Sequence edits at a nanobody's interface with a DUF2218 protein

A lone glutamate stands out among the basic, polar and hydrophobic residues of this site on a DUF2218 domain-containing protein. Our binder is a nanobody, and each candidate is compared with the working design, the best version so far. All structures and binding changes here are computed predictions, not observations.

Target: MRRSRVHHTGRPFARTQESPMPTSLGRATTDAAPRYAKQLASHFGRKIPSEATPDGGHRLTFQQTDVLLQPAADHLLIRVTAPDASALSSIREVVGSHLERFGQRNELSVTWDEPSDD

Starting nanobody: EVQLVESGGGVVQPGRSLRLSCAASGFIFVIFYMHWVRQAPGKGLEWIGNIDFDGITEYNPSLKSLVTISRDDSTNTLYLQMNSLRAEDTAIYYCARDPGGGEDPSDLKGMDYWGKGTLVTVSS

Folding the sequences together gives this model.
């Protein structure tokens, strides 16, 4: 993984309403994206708020970190938006590792783009 | 900031039981794999076992009959129950956090944050 972009909330001058929220996009090639998205949502939804989205995807809310699972015909897109780079990295690793375990028989893997500060 | 604080260590007689706690803060506890690892005096680190967010455990085969790992996600606390303690169980006991994705659960390099440890001394 490339060096994470970091906007630490512990700085004395931090502002609450316009703090950057690091975002990362992950992608897993599969023709079964809706099934894996539902499997992830069901798995984490036992303990983490989870809701279906209008596009057939799912949103998971890990405290202040948002995970959007967007199925497509040939891949599952994963968008992680977190309050800082450390939370982003940890959530990416946790969600990615679970998806890869779910798709182990099909050698599913997640590729992540460089984090952005949007 | 991520913090892991072990407690419950102390001096205990052989044959007794002991439960260690690890208080977690600064991260989303419920989604991480949590591990216990120990280090006896003059020895290397020895993996004890882990527990996933679903409560599924995996143990070092040599210790499996002696230990039980559990977690309480409502209090962000990891537990290690140890039974029939022996002198060779004297060690510093650490909890560690693991985001997952490793092929070998006993590979210590997968653990990204460690507590300071709590000392257990098994002595008459």
């Amino acid at each position: 993984m490339r060096r994470s972009r970091v906007h630490h909330t512990g700085r004395p001058f931090a502002r609450t309403q316009e703090s950057p929220m690091p975002t990362s996009l992950g992608r897993a090639t599969t023709d079964a994206a809706p099934r894996y998205a539902k499997q992830l949502a069901s798995h984490f939804g036992r303990k983490i708020p989870s809701e279906a989205t209008p596009d057939g995807g799912h949103r998971l809310t890990f405290q202040q970190t948002d995970v959007l699972l967007q199925p497509a015909a040939d891949h599952l897109l994963i968008r992680v938006t977190a309050p800082d780079a450390s939370a982003l990295s940890s959530i990416r690793e946790v969600v990615g590792s679970h998806l890869e375990r779910f798709g182990q028989r099909n050698e599913l893997s997640v590729t992540w783009d460089e984090p952005s500060d949007d | 900031e991520v913090q892991l604080v072990e407690s419950g260590g102390g001096v205990v007689q052989p044959g007794r039981s002991l439960r260690l706690s690890c208080a977690a803060s600064g991260f989303i506890f419920v989604i991480f794999y949590m591990h216990w690892v120990r280090q006896a005096p003059g020895k290397g680190l020895e993996w004890i076992g882990n527990i996933d967010f679903d409560g599924i455990t995996e143990y070092n085969p040599s210790l499996k009959s002696l230990v039980t790992i559990s977690r309480d996600d409502s209090t962000n606390t990891l537990y290690l129950q140890m039974n029939s303690l022996r002198a060779e169980d004297t060690a510093i006991y650490y909890c560690a956090r693991d985001p997952g994705g490793g092929e070998d659960p006993s590979d210590l390099k997968g653990m990204d944050y460690w507590g300071k440890g709590t000392l257990v001394t098994v002595s008459s």

Numbering is sequential along each chain, not an antibody scheme. Edits are always to the nanobody, whose binding loops are CDR1, CDR2 and CDR3.

1. What does Pro99→His + Asp112→Leu + Tyr113→Asn do to binding? Result: It weakens predicted binding. In CDR3, Pro99 rests against target Glu93 and Val94, Asp112 sits near Glu93's like charge, and Tyr113 has no stable contact. The candidate cannot be placed reliably, but losing proline's rigidity may outweigh any relief from repulsion.

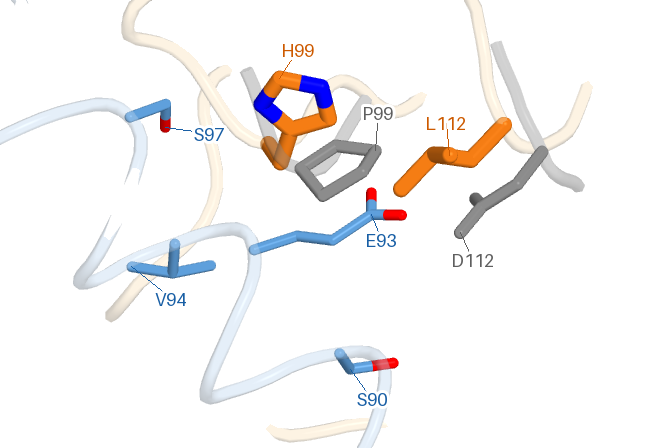
Pro99→His + Asp112→Leu, with old side chains gray, new ones orange, and target Ser90, Glu93, Val94 and Ser97 blue. Here and below, any dashes link polar atoms that lie close in one sampled model; the text follows the consensus of the predictions, so the two can differ.

2. Is binding lower or higher after Phe32→Asp + Asp52→Trp + Gly101→Ala? Result: Much lower, the model predicts. CDR1's Phe32 lies against target Ser90 and Val94, while Asp52 and Gly101 make little contact. No dependable pose emerges. A charge beside hydrophobic Val94 is one plausible cause.

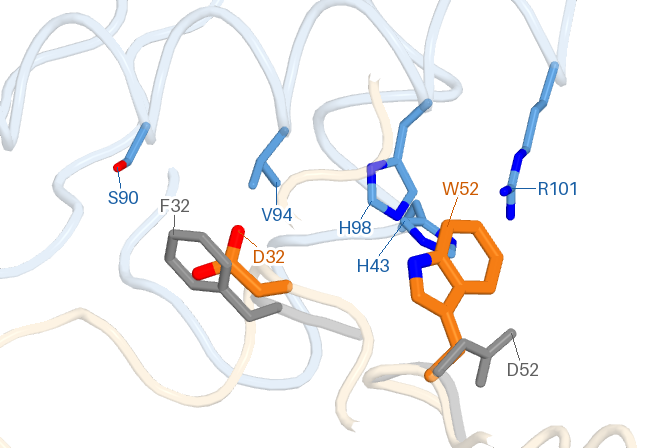
Asp52→Trp + Phe32→Asp, overlaid on the earlier pose, with target His43, Ser90, Val94 and His98.

3. If Ile28→Phe + Phe53→Tyr + Arg97→Tyr were the only difference, would binding remain the same? Result: No, it is predicted to fall sharply. Ile28 meets target Phe62, Gln63 and Ile91, Phe53 meets target His43 and Phe44, and Arg97 hydrogen-bonds to target Ser90. With all three loops altered and the pose uncertain, no single edit can be blamed.

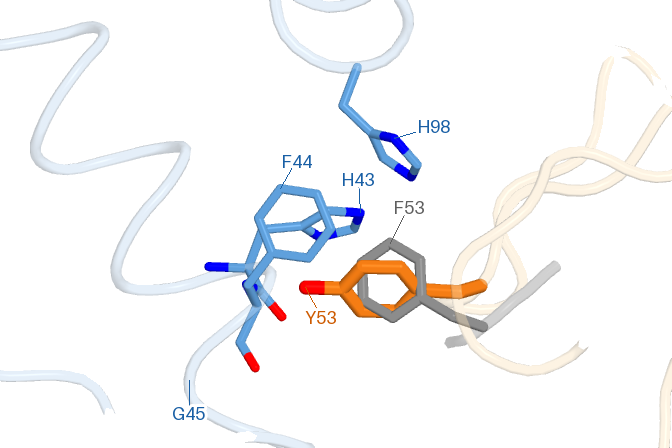
Phe53→Tyr with target His43, Phe44 and His98.

4. What does Ile28→Leu do to binding? Result: Nothing notable; predicted binding holds steady. This CDR1 position keeps target Ile91 but loses Phe62 and Gln63. Leucine's similar size and hydrophobicity may make it an adequate substitute. The working design retains isoleucine.

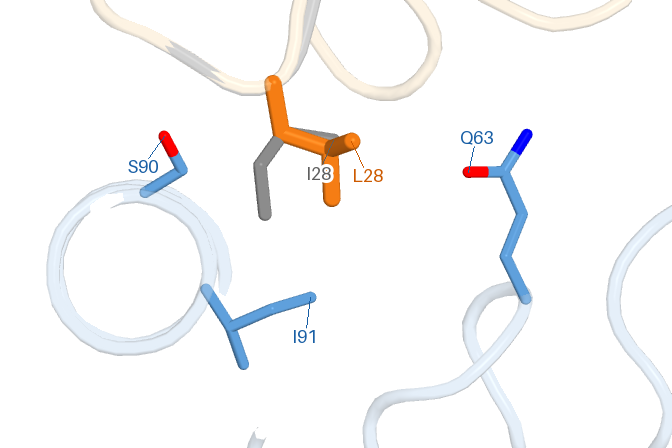
Ile28→Leu, with the old binder overlaid on the new pose, beside target Gln63, Ser90 and Ile91.

5. Is binding lower or higher after Tyr33→Asp? Result: Higher, by prediction, and the edit is kept. Tyr33 in CDR1 hydrogen-bonds to target Arg101, whereas aspartate finds no lasting partner. Meanwhile, Ile28 leaves target Gln63 and gains packing and a backbone hydrogen bond with target Ser90. The benefit may come indirectly, from the loop settling differently.

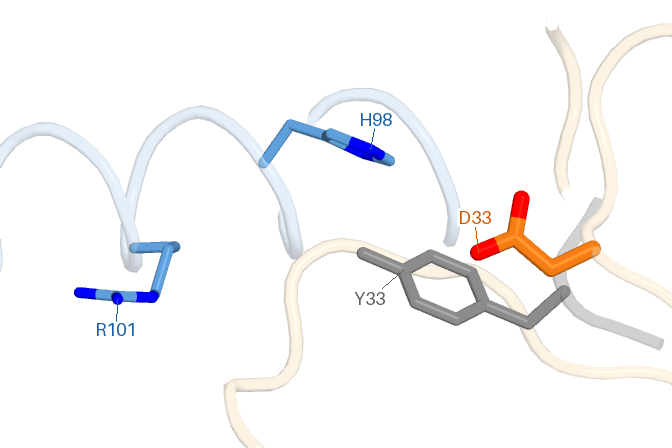
Tyr33→Asp with target His98 and Arg101.

6. If only Gly26→Ser + Phe27→His + Phe32→Tyr were applied, would binding remain the same? Result: No, modelled binding would drop steeply. Gly26's backbone bonds to target Ser86, Phe27 grazes that helix, and Phe32 covers target Ser90 and Val94. The candidate's placement is uncertain; added polarity or lost glycine flexibility could disturb CDR1.

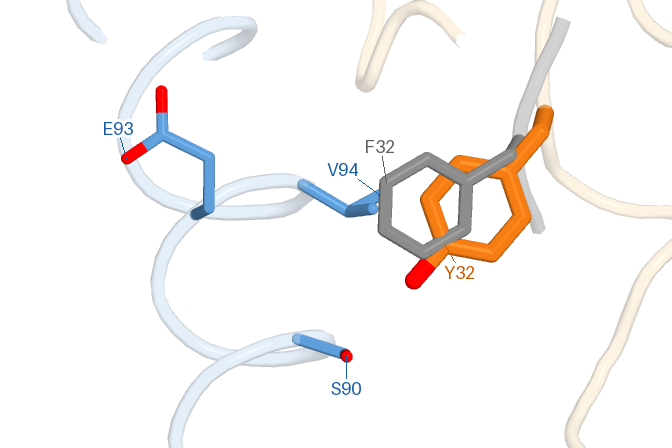
Phe32→Tyr with target Ser90, Glu93 and Val94.

7. What does Phe32→Asn + Glu103→Arg + Met111→Leu do to binding? Result: It weakens computed binding. Asn32 only brushes target Val94, position 103 in CDR3 loses target Arg101, and position 111 still has no steady partner. Ile28 also loses its hold on target Ser90. Reduced hydrophobic cover and repulsion between arginines may both contribute.

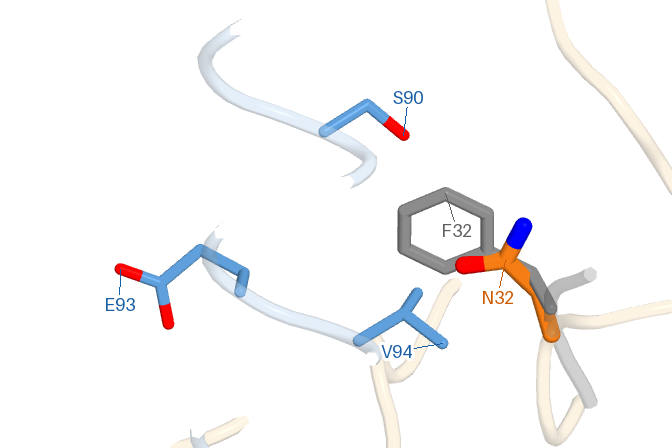
Phe32→Asn with target Ser90, Glu93 and Val94.

8. Is binding lower or higher after Val30→Gln + Phe53→Gln + Glu103→Gln? Result: Far lower in the prediction. The nanobody shifts, and position 53 in CDR2 trades target His43 and Phe44 for Arg46 while keeping Lys47. Position 103 loses target Arg101, and position 30 stays peripheral. Glutamine probably cannot replace the packing between aromatic rings, though that edit is not tested alone.

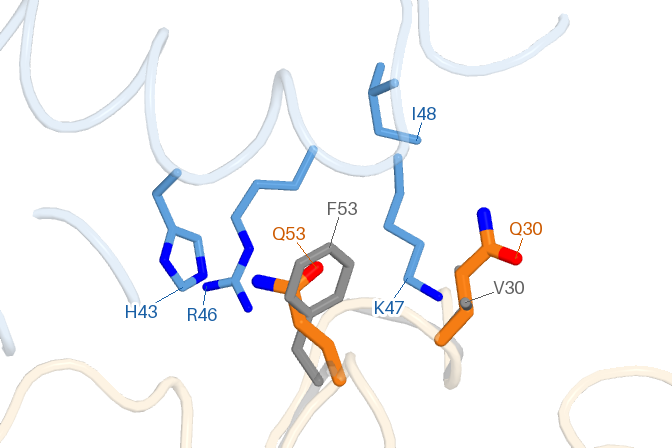
Phe53→Gln + Val30→Gln, with the old binder overlaid on the new pose, beside target His43, Arg46, Lys47 and Ile48.

9. If Ile28→Leu were the only difference from the current working design, would binding remain the same? Result: No, predicted binding would rise greatly, and the edit is kept. Leucine exchanges target Ala87 for Phe62 while preserving the contacts with Ser90 and Ile91. Branching farther from the backbone may help it reach the ring. The same edit is neutral in candidate 4, so its value appears to depend on the nanobody's Asp33.

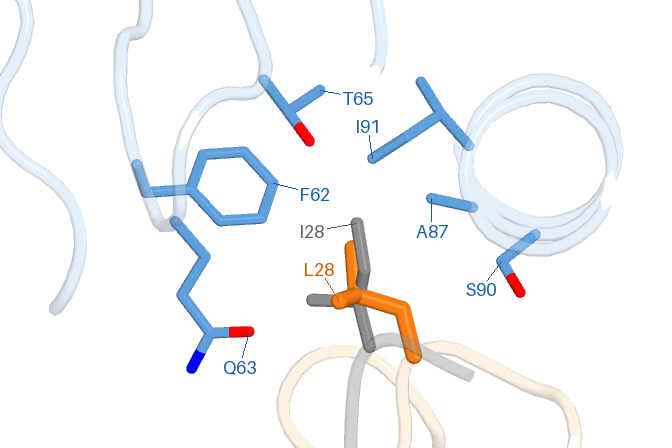
Ile28→Leu with target Phe62, Ala87, Ser90 and Ile91.

10. What does Lys109→Arg do to binding? Result: Very little, according to the model. Neither side chain at this CDR3 position steadily touches the target, and both are positive, which probably explains the indifference. The working design is unchanged.

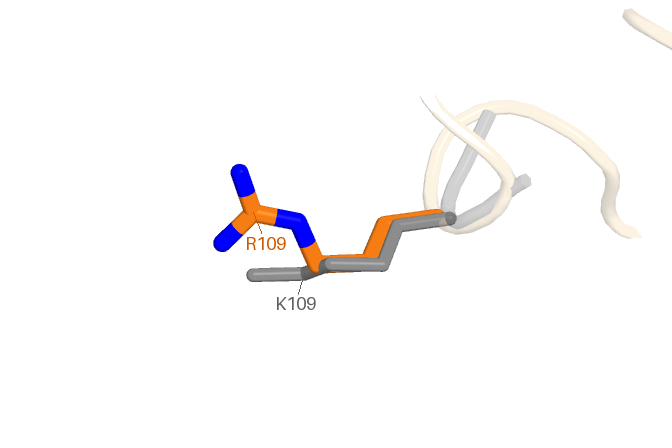
Lys109→Arg, with no target residue close enough to draw.

11. Is binding lower or higher after Val30→Ser + Ile31→Val + Lys109→Arg? Result: Predicted binding is higher, and all three edits carry forward. In CDR1, Ser30 skims target Gln63, while the smaller Val31 releases target Ser90 but keeps Phe62, Ile91 and Val94. CDR3 trades some contacts, gaining a salt bridge from Asp98 to target Arg101 and backbone bonds from Pro99 and Gly100 to target His98 and Arg101. Since Lys109→Arg alone is neutral, the CDR1 pair is the likelier cause, perhaps by letting CDR3 reseat.

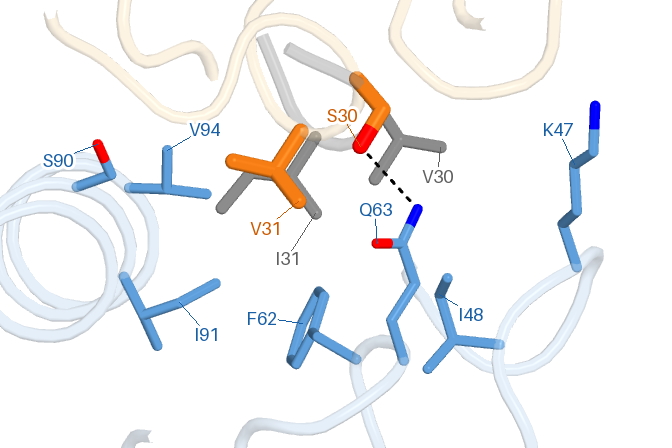
Ile31→Val + Val30→Ser with target Lys47, Phe62, Gln63, Ile91 and Val94.

12. If Phe27→Thr + Asp54→Trp + Gly100→Asn were the only change, would binding hold? Result: No, a large decrease is predicted. Phe27 makes only glancing contact, but CDR2's Asp54 forms a salt bridge with target Arg46, and Gly100's backbone bonds to target Ser97 and Arg101. Without a trustworthy pose, the lost charge pair and crowding in CDR3 remain suspects.

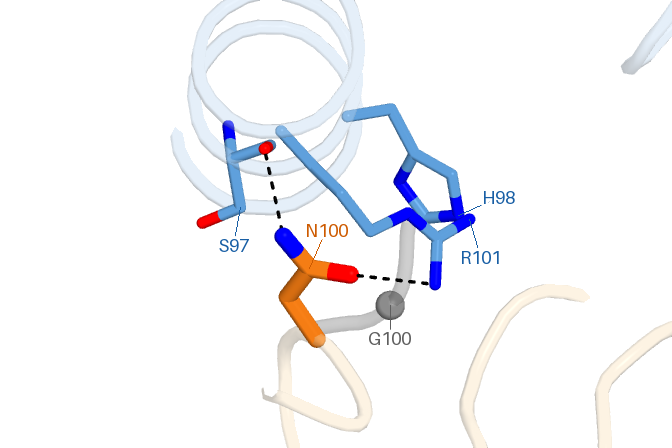
Gly100→Asn with target Ser97, His98 and Arg101.

13. What does Arg97→Tyr do to binding? Result: It greatly weakens modelled binding. In the working design, CDR3's Arg97 now forms a salt bridge with target Glu93, the site's lone glutamate. Uncharged tyrosine cannot reproduce that pairing, which may be why no convincing pose appears.

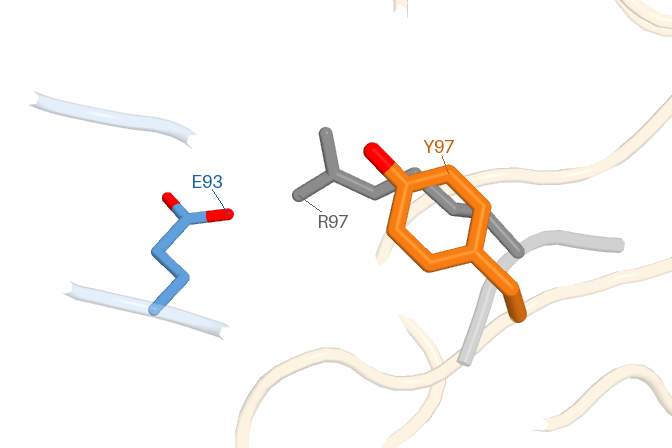
Arg97→Tyr with target Glu93.

14. Is binding lower or higher after Leu28→Met + Phe32→Leu + Gly101→Glu? Result: Much lower, as computed. The pose moves, and Glu101 gains target His43, Phe102 and a salt bridge with Arg46. However, position 28 loses target Ser90 and Ile91, position 32 leaves target Ser90 and Val94 for His98, and Val31 loses target Phe62 and Ile91. The new contacts apparently cannot repay the displacement of CDR1.

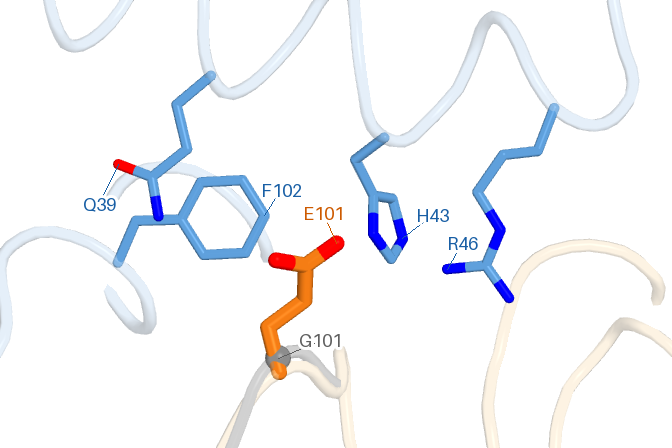
Gly101→Glu, with the old binder overlaid on the new pose, beside target His43, Arg46 and Phe102.

15. If Pro99→Phe were the only difference, would binding remain the same? Result: No, it is expected to fall heavily. Pro99 nestles against target Ser97, and its backbone bonds to target His98. The candidate has no reliable placement. As with histidine in candidate 1, a bulky ring may spoil a turn that proline supports.

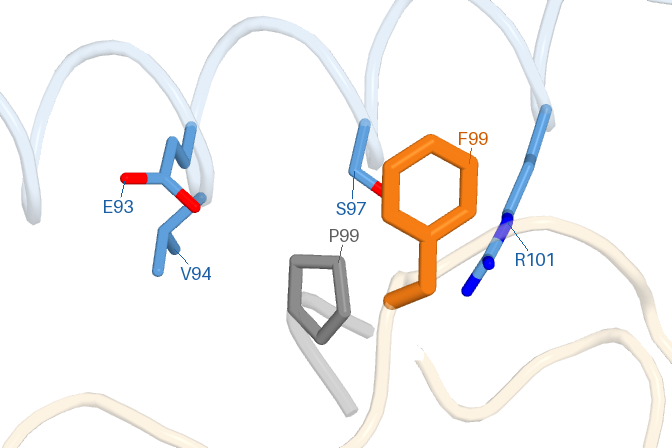
Pro99→Phe, overlaid on the earlier pose, with target Glu93, Val94, Ser97 and Arg101.

16. What does Gly100→Leu do to binding? Result: It sharply weakens predicted binding. Glycine lets CDR3's backbone approach target Ser97 and Arg101 for hydrogen bonding. The new pose is unresolved, but leucine, like asparagine in candidate 12, may not fit the space or the bend.

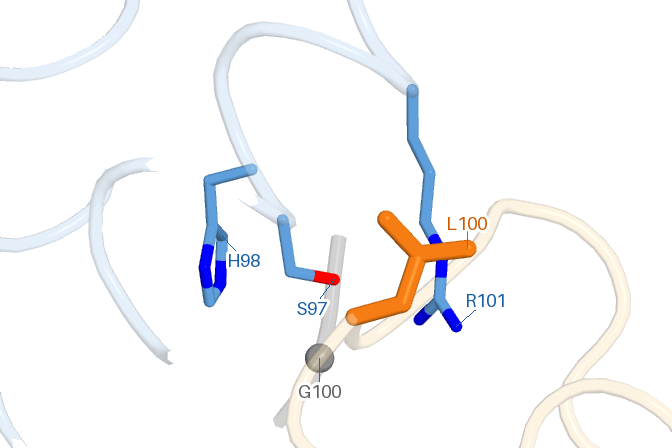
Gly100→Leu, overlaid on the earlier pose, with target Ser97, His98 and Arg101.

The best design overall is candidate 11, carrying Ile28→Leu + Val30→Ser + Ile31→Val + Tyr33→Asp + Lys109→Arg. It is predicted to bind far better than the start, with a confidently modelled interface.

Final nanobody: EVQLVESGGGVVQPGRSLRLSCAASGFLFSVFDMHWVRQAPGKGLEWIGNIDFDGITEYNPSLKSLVTISRDDSTNTLYLQMNSLRAEDTAIYYCARDPGGGEDPSDLRGMDYWGKGTLVTVSS

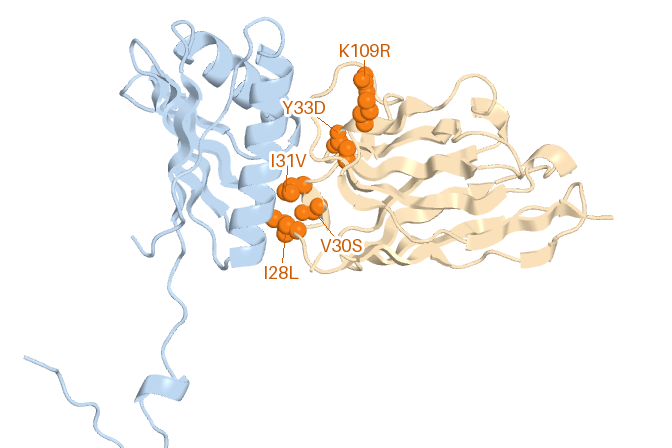
The final complex, with the target pale blue, the nanobody pale orange, and side chains that differ from the start as orange spheres.

For this target, the predictions favor hydrophobic CDR1 side chains over its Phe62, Ile91 and Val94: leucine at nanobody position 28, paired with aspartate at 33, a compact valine at 31, and phenylalanine at 32. In CDR2 they favor Phe53 against target His43 and Phe44, with acidic Asp52 and Asp54 facing target Arg46. In CDR3 they favor complementary charges, Arg97 for target Glu93 and Asp98 for target Arg101, while Pro99, Gly100 and Gly101 bring the backbone close to the target helix.

The clearest things to avoid, each predicted to be costly alone, are tyrosine at 97, phenylalanine at 99 and leucine at 100. Every candidate replacing Phe32 or Phe53 also fares worse, though always alongside other edits. New contacts seem a poor bargain if they pull CDR1 off its hydrophobic patch.